Scientist: The target is the FKBP-type PPIase domain of trigger factor from Rickettsia peacockii: GDQVTIDAIGYIKEKAFEDGKLNDFKVIIGSNALIPGFEKQLIGSKTGSEVDVNVTFPENYHAKDLAGKDARFVVQIKAVHTAEPT

The starting binder is a nanobody: QVQLVESGGGLVQPGGSLRLSCAASGFSFEDTNVNYAGWFRQAPGQGLEAVAAISKSGSRTYYADSVKGRFTISRDNSKNTLYLQMNSLRAEDTAVYYCAALVGLYDDLLDGVLYWGQGTLVTVSS

This is the structural model for those sequences.
Amino acid sequence: GDQVTIDAIGYIKEKAFEDGKLNDFKVIIGSNALIPGFEKQLIGSKTGSEVDVNVTFPENYHAKDLAGKDARFVVQIKAVHTAEPT
Amino acid sequence: QVQLVESGGGLVQPGGSLRLSCAASGFSFEDTNVNYAGWFRQAPGQGLEAVAAISKSGSRTYYADSVKGRFTISRDNSKNTLYLQMNSLRAEDTAVYYCAALVGLYDDLLDGVLYWGQGTLVTVSS
């Protein structure tokens, strides 16, 4: 687990949606708690870069109008903290 | 200090109604990362169950199948307050009800909880 601090704006068919907006949000790589594929696309990111994260919401997702939909997140990498090996 | 305080719990007969309220302080339900606000419950000897959630604008709602049609979640952003109207209550609705502030990108609603309330007991019994 590395920790990545991000800003994000999510889009479905080029339209921003409210559930996709994050500010200074900390993501733990490898937690697998976020929607599938999101964390993996942040691996190797560098502070100050912009990353496109493309995911498909699970069919059983709690927001029914998002379930099964493809989304593109424009992610700003604010900070990267590498977990120290022990 | 971040705090969520539930009220409105109590003893009620089957078929009755209760309205739960949750006042937030130390943060706003309109904060950027608070994509949803919601209610969870825990019956004796059971795990936590997501009951209902509502998006920041109110445009998206979630209800557990067990409560759909009987419970209504709502919010008043100007009062920084979340509500749960519970109608047609049944014995199986007996639980401690918790208010929560949530992030929306988690696969499971429970994994996205940022802040928990203290809980309010609802007992449905004759």

With residues numbered sequentially along each chain, how does it sit?

Colleague: All structures and binding changes here are computed, not measured. CDR3 places binder L105 against the target's hydrophobic L22, F38 and F73, while binder V103 and Y106 meet target F25. The loop's backbone hydrogen-bonds to target A33, I35 and Y61. CDR1 lies along target K21 to N23, and CDR2 faces the acidic target residues E18, D19 and D65.

Scientist: Binder N33 hydrogen-bonds to target N23's backbone and touches F25, while binder L105 occupies that hydrophobic patch. Rate N33→L + L105→R: helps, hurts, or neutral?

Colleague: It hurts badly in the prediction, and no reliable pose emerges. Burying arginine's charge among nonpolar residues is a plausible cause, though the substitutions aren't separated.

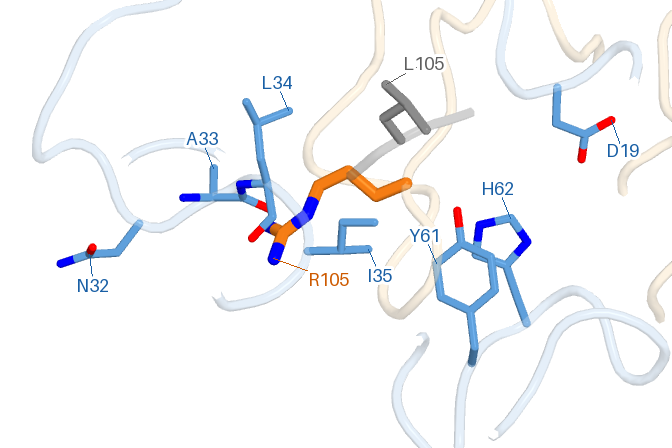
Binder L105→R, overlaid on the earlier pose near target L34, I35 and Y61, with the old side chain gray, the new orange and target residues blue. Throughout, dashed lines are the polar contacts of just the one model drawn; only those that persist from model to model count as bonds in the text.

Scientist: Suppose L105→I were introduced, reshaping the side chain against target L22, F38 and F73. What would happen to binding?

Colleague: Little change is predicted, so leucine stays. Isoleucine keeps those contacts and the backbone bond to target I35, and adds F25 and L34. The patch seems to accept either shape.

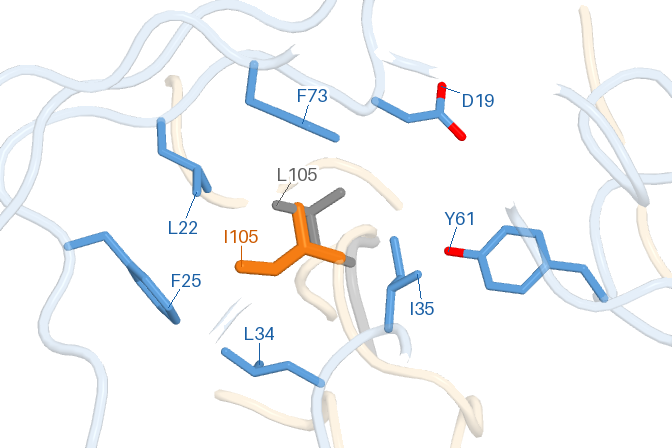
Binder L105→I among target L22, F25, L34 and F73.

Scientist: Could L105→N, replacing the same leucine in the hydrophobic patch, give a tighter hold?

Colleague: No, a far looser predicted hold, with no dependable placement. Asparagine is close to leucine in size but polar, which suggests that this site needs a hydrophobic occupant.

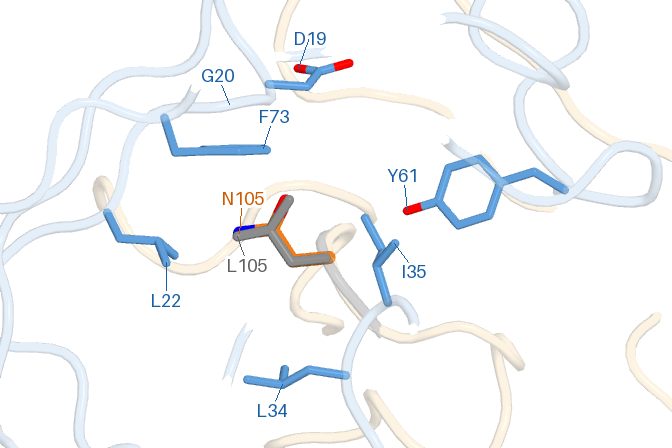
Binder L105→N near target L22, I35 and F73.

Scientist: Binder K56, in CDR2, only grazes target E18. Is the K56→R variant a stronger binder than the running best?

Colleague: No, weaker as modelled. Arginine rests against target E18 and bonds to it through its backbone, but binder N35 loses its contacts with target D19 and K21. These shifts don't clearly explain the decline.

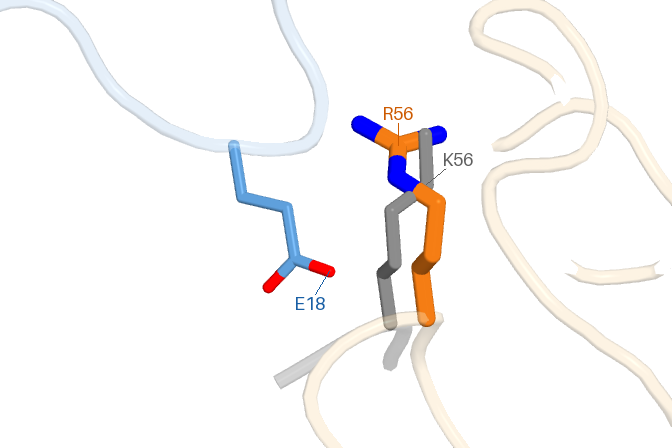
Binder K56→R beside target E18.

Scientist: Binder D111, in CDR3, rests on target A33. Imagine a version differing only by D111→L. How would its affinity compare?

Colleague: Lower predicted affinity. Leucine hardly reaches target A33, so it may add exposed hydrophobic surface with little packing in return.

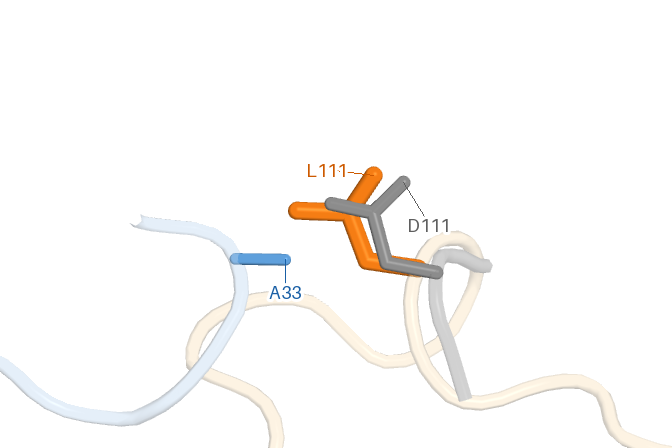
Binder D111→L beside target A33.

Scientist: Binder N33 and N35 hydrogen-bond to the target backbone at N23 and K21, respectively. Does N33→I + N35→H help, hurt, or do neither?

Colleague: It's predicted to hurt. Histidine bonds to the backbone of target D19 and K21, while isoleucine touches L22 and F25 but gives up the N23 bond. That loss may matter, but either substitution could be responsible.

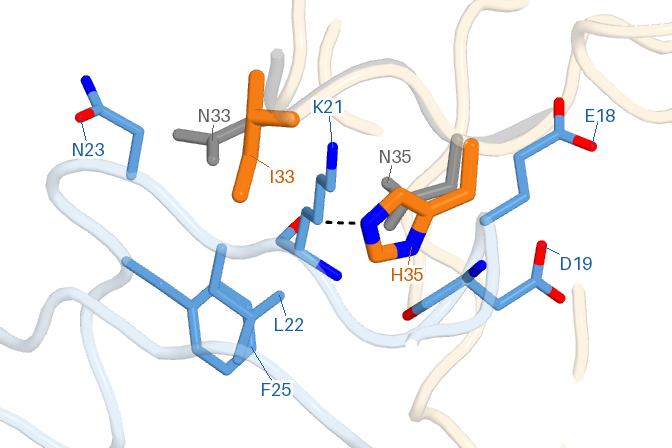
Binder N33→I + N35→H along target D19, K21, N23 and F25.

Scientist: Binder V103 leans on target F25. Suppose V103→Y were introduced. What would happen?

Colleague: Binding is expected to weaken. Tyrosine reaches target L22 as well as F25, but hydrogen bonds from binder N35 and S55 disappear. The larger ring may nudge the other loops out of position.

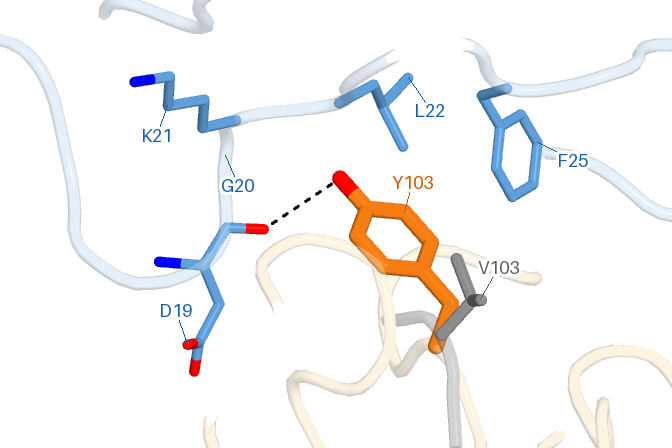
Binder V103→Y near target L22 and F25.

Scientist: Binder T32, in CDR1, lies against target K21, L22 and N23. Could T32→Y tighten the hold?

Colleague: No, the computed hold stays similar, and threonine remains. Tyrosine touches the same residues, apparently gaining nothing from its extra size.

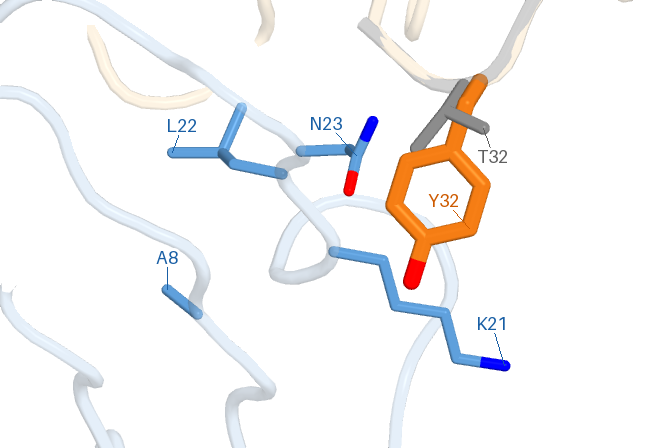
Binder T32→Y beside target K21, L22 and N23.

Scientist: Binder Y106 contacts target F25, A33 and L34, and binder D107 pairs backbones with A33. Is the Y106→L + D107→V variant stronger than the running best?

Colleague: No, it's predicted to be weaker. Valine keeps the backbone pairing. Leucine gains backbone bonds to target Y61 and H62 but loses F25. The missing aromatic contact could be the cost, though this pair can't establish that.

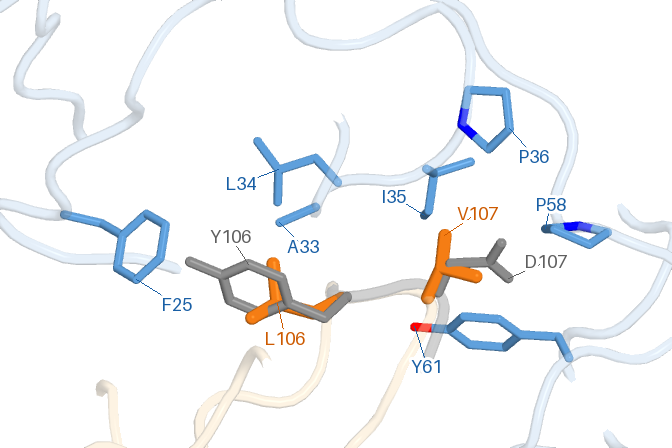
Binder Y106→L + D107→V near target F25, A33, L34 and Y61.

Scientist: Imagine only D107→I, where the aspartate offers just that backbone bond to target A33. How would affinity compare?

Colleague: Higher predicted affinity, making this the running best. Isoleucine preserves the bond and settles against target A33, L34 and P36. A nonpolar side chain probably suits this hydrophobic loop better than a carboxylate does.

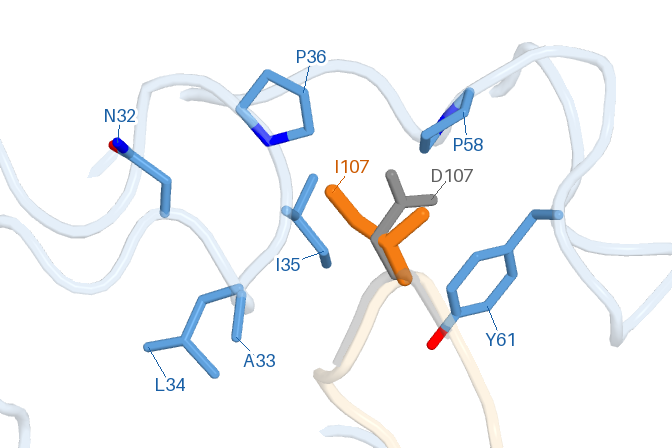
Binder D107→I beside target A33, L34 and P36.

Scientist: With I107 carried forward, binder K56 still only brushes target E18. How would you rate K56→Q?

Colleague: Neutral in the prediction, so it isn't kept. Glutamine also just skims target E18, suggesting that lysine's charge contributes little.

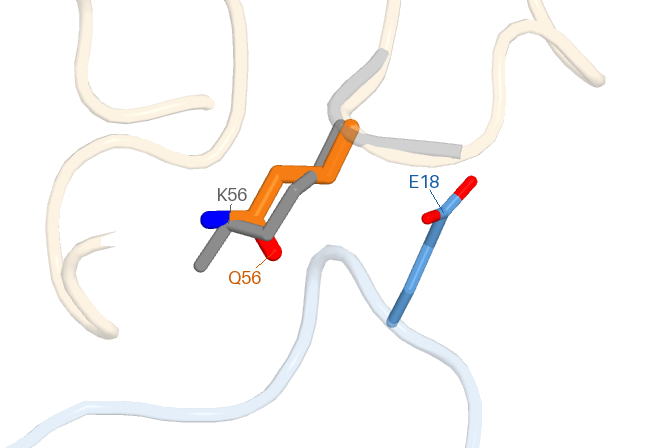
Binder K56→Q near target E18.

Scientist: Binder R60 forms salt bridges with target E18, D19 and D65, and binder I107 covers target A33, L34 and P36. Suppose R60→E + I107→W were introduced. What then?

Colleague: Modelled binding weakens. Glutamate loses the bridges and puts negative charge near target D65. Tryptophan keeps the backbone bond but trades isoleucine's packing for target P58. Either change could contribute.

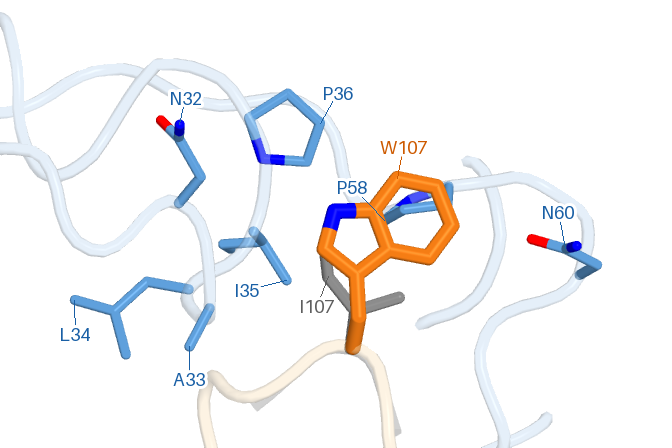
Binder I107→W near target A33, P36 and P58.

Scientist: Binder S57 hydrogen-bonds to target E18 through both backbone and side chain. Could S57→R give a tighter hold?

Colleague: No, the predicted hold is similar, so serine stays. Arginine keeps the backbone bond and lies against target E18. Binder K56 gains a salt bridge to target D19 while binder Y36 lets go of that residue, perhaps an even trade.

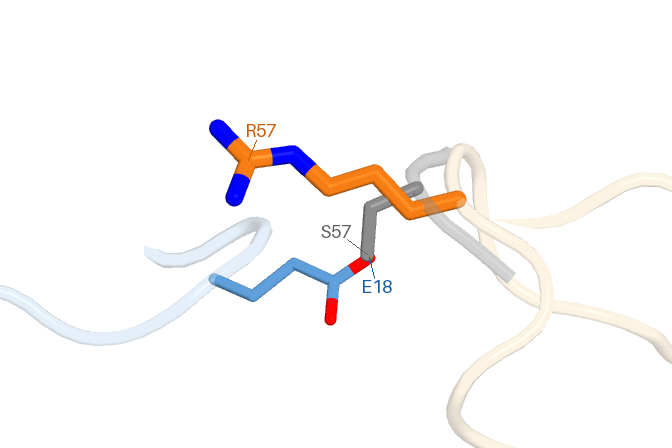
Binder S57→R beside target E18.

Scientist: Back to binder V103, against target F25. Is the V103→F variant stronger than the running best?

Colleague: No, computed binding is weaker. Phenylalanine still meets target F25, but binder T32 loses target K21 and L22, and binder N33 loses its bond to target N23. As with tyrosine, extra bulk here seems to disturb CDR1.

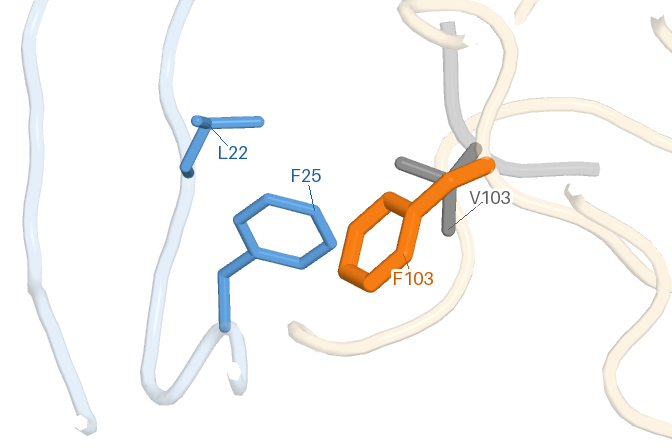
Binder V103→F near target L22 and F25.

Scientist: Binder N35 touches target D19 and bonds to K21's backbone. Imagine a version differing only by N35→A. How would affinity compare?

Colleague: Higher, by the prediction, and A35 joins I107 in the running best. Alanine loses the hydrogen bond and scarcely meets target D19, but binder L105 gains contact with target F57 and a backbone bond to Y61. A smaller side chain may let CDR3 seat better.

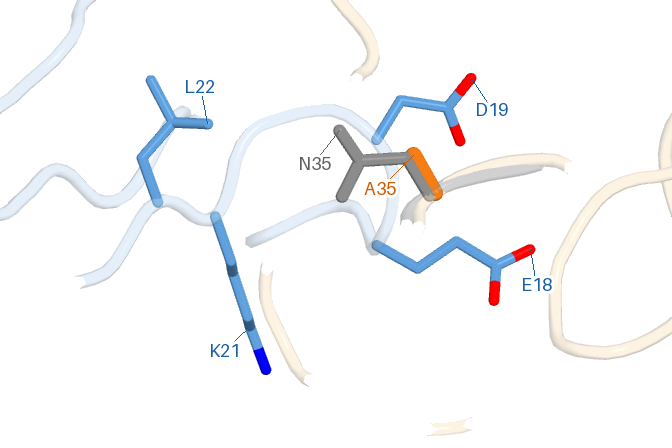
Binder N35→A near target D19 and K21.

Scientist: Binder R60 still bridges to target E18, D19 and D65. Rate R60→N: helps, hurts, or neutral?

Colleague: Neutral as modelled, and arginine stays. Asparagine touches target A63 and D65 and bonds to the backbone of K64 and D65. Those hydrogen bonds may compensate for the lost salt bridges.

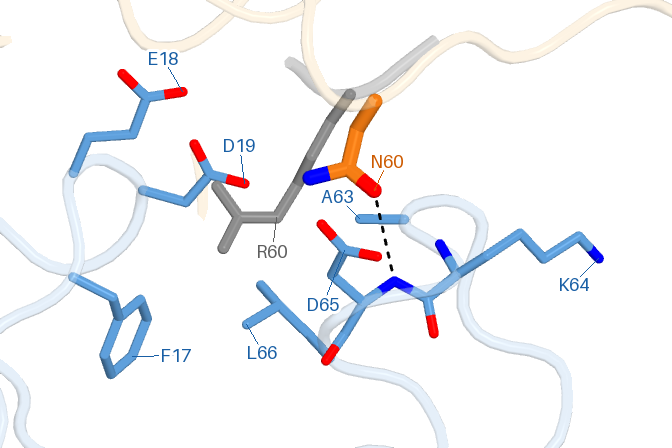
Binder R60→N near target D19, A63, K64 and D65.

Scientist: Binder L109, in CDR3, rests against target H62. Suppose L109→Y were introduced. What would happen to binding?

Colleague: It's expected to weaken. Tyrosine keeps that contact and adds a hydrogen bond to target H62, but binder Y36 loses its own contact with the histidine. The new ring may displace a useful neighbour.

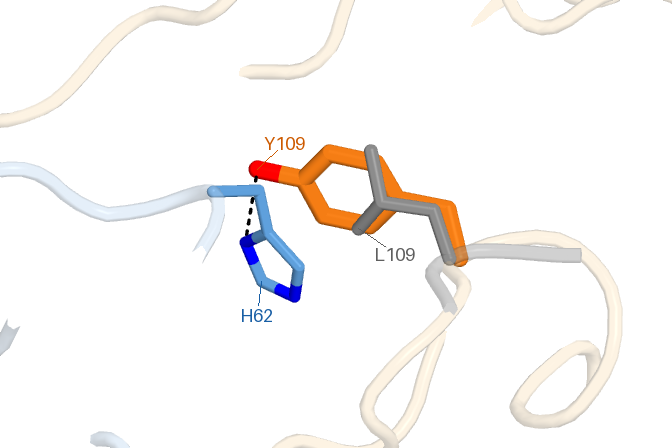
Binder L109→Y beside target H62.

Scientist: Binder Y62, in CDR2, also touches target H62, and binder L105's hydrophobic partners now include target F57. Could Y62→N + L105→I tighten the hold?

Colleague: No, the modelled hold is looser. Asparagine swaps packing for a bond to target H62's backbone, while isoleucine gains target L34 and loses F57. L105→I alone changed little, which casts suspicion on Y62→N, but that comparison preceded I107 and A35.

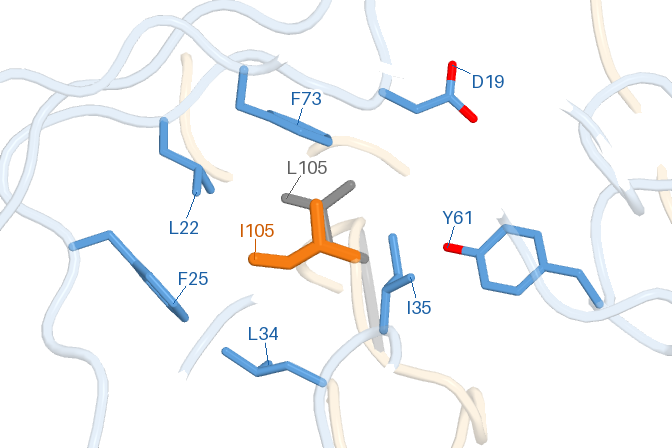
Binder L105→I among target L22, L34, I35 and F73.

Scientist: Binder F29, in CDR1, has no lasting target contact, and binder K56 just skims target E18. Is the F29→L + K56→H variant stronger than the running best?

Colleague: Yes, predicted to be stronger, and both are kept. Leucine makes no consistent contact either, and histidine only brushes target E18. Elsewhere, binder A35 meets target D19, and binder S59 and Y106 gain hydrogen bonds to target E18 and H62, respectively. The effect may be indirect, and neither substitution can be credited alone.

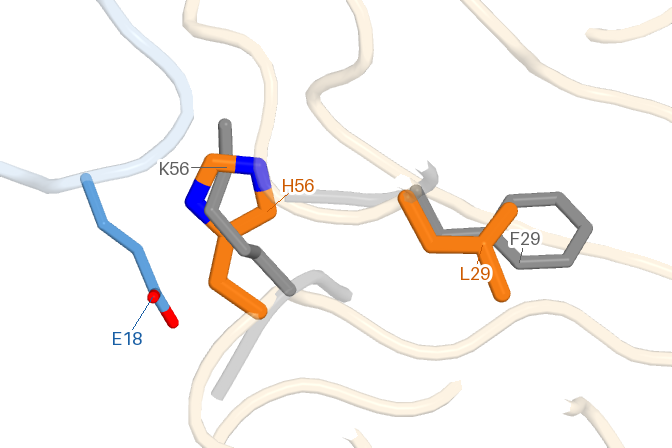
Binder F29→L + K56→H, shown with target E18.

Scientist: Which design is best overall?

Colleague: The one carrying F29→L + N35→A + K56→H + D107→I, with a confidently modelled interface and far better predicted binding than the start: QVQLVESGGGLVQPGGSLRLSCAASGFSLEDTNVAYAGWFRQAPGQGLEAVAAISHSGSRTYYADSVKGRFTISRDNSKNTLYLQMNSLRAEDTAVYYCAALVGLYIDLLDGVLYWGQGTLVTVSS

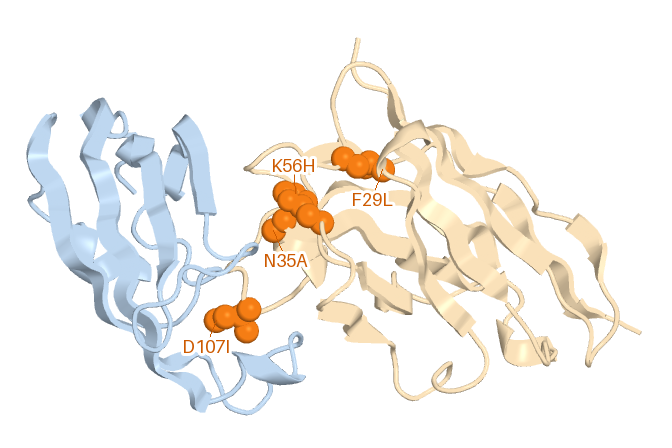
The final complex, with the target pale blue, the binder pale orange and side chains that differ from the start as orange spheres.

Scientist: So what does this target want from a binder?

Colleague: The predictions favor a hydrophobic CDR3 with backbone bonds to target A33 and I35. Binder position 105 suits leucine against target L22, F38 and F73, with isoleucine comparable in the starting design. Binder 107 suits isoleucine along target A33 to P36, and binder 103 a compact valine against target F25. Binder Y106, L109 and Y62 look worth keeping, though the tyrosines were replaced only in paired substitutions.

Around that core, they favor a small alanine at binder 35 and polar CDR2 residues facing target E18, D19 and D65, with either arginine or asparagine at binder 60. L29 and H56 are supported only as a pair.

They disfavor a polar residue at binder 105, aromatic rings at 103, tyrosine at 109, leucine at 111 and arginine at 56. Negative charge at 60 and tryptophan at 107 are suspect too, with less certainty. Throughout, an added contact seems useful only when the rest of the interface can accommodate it.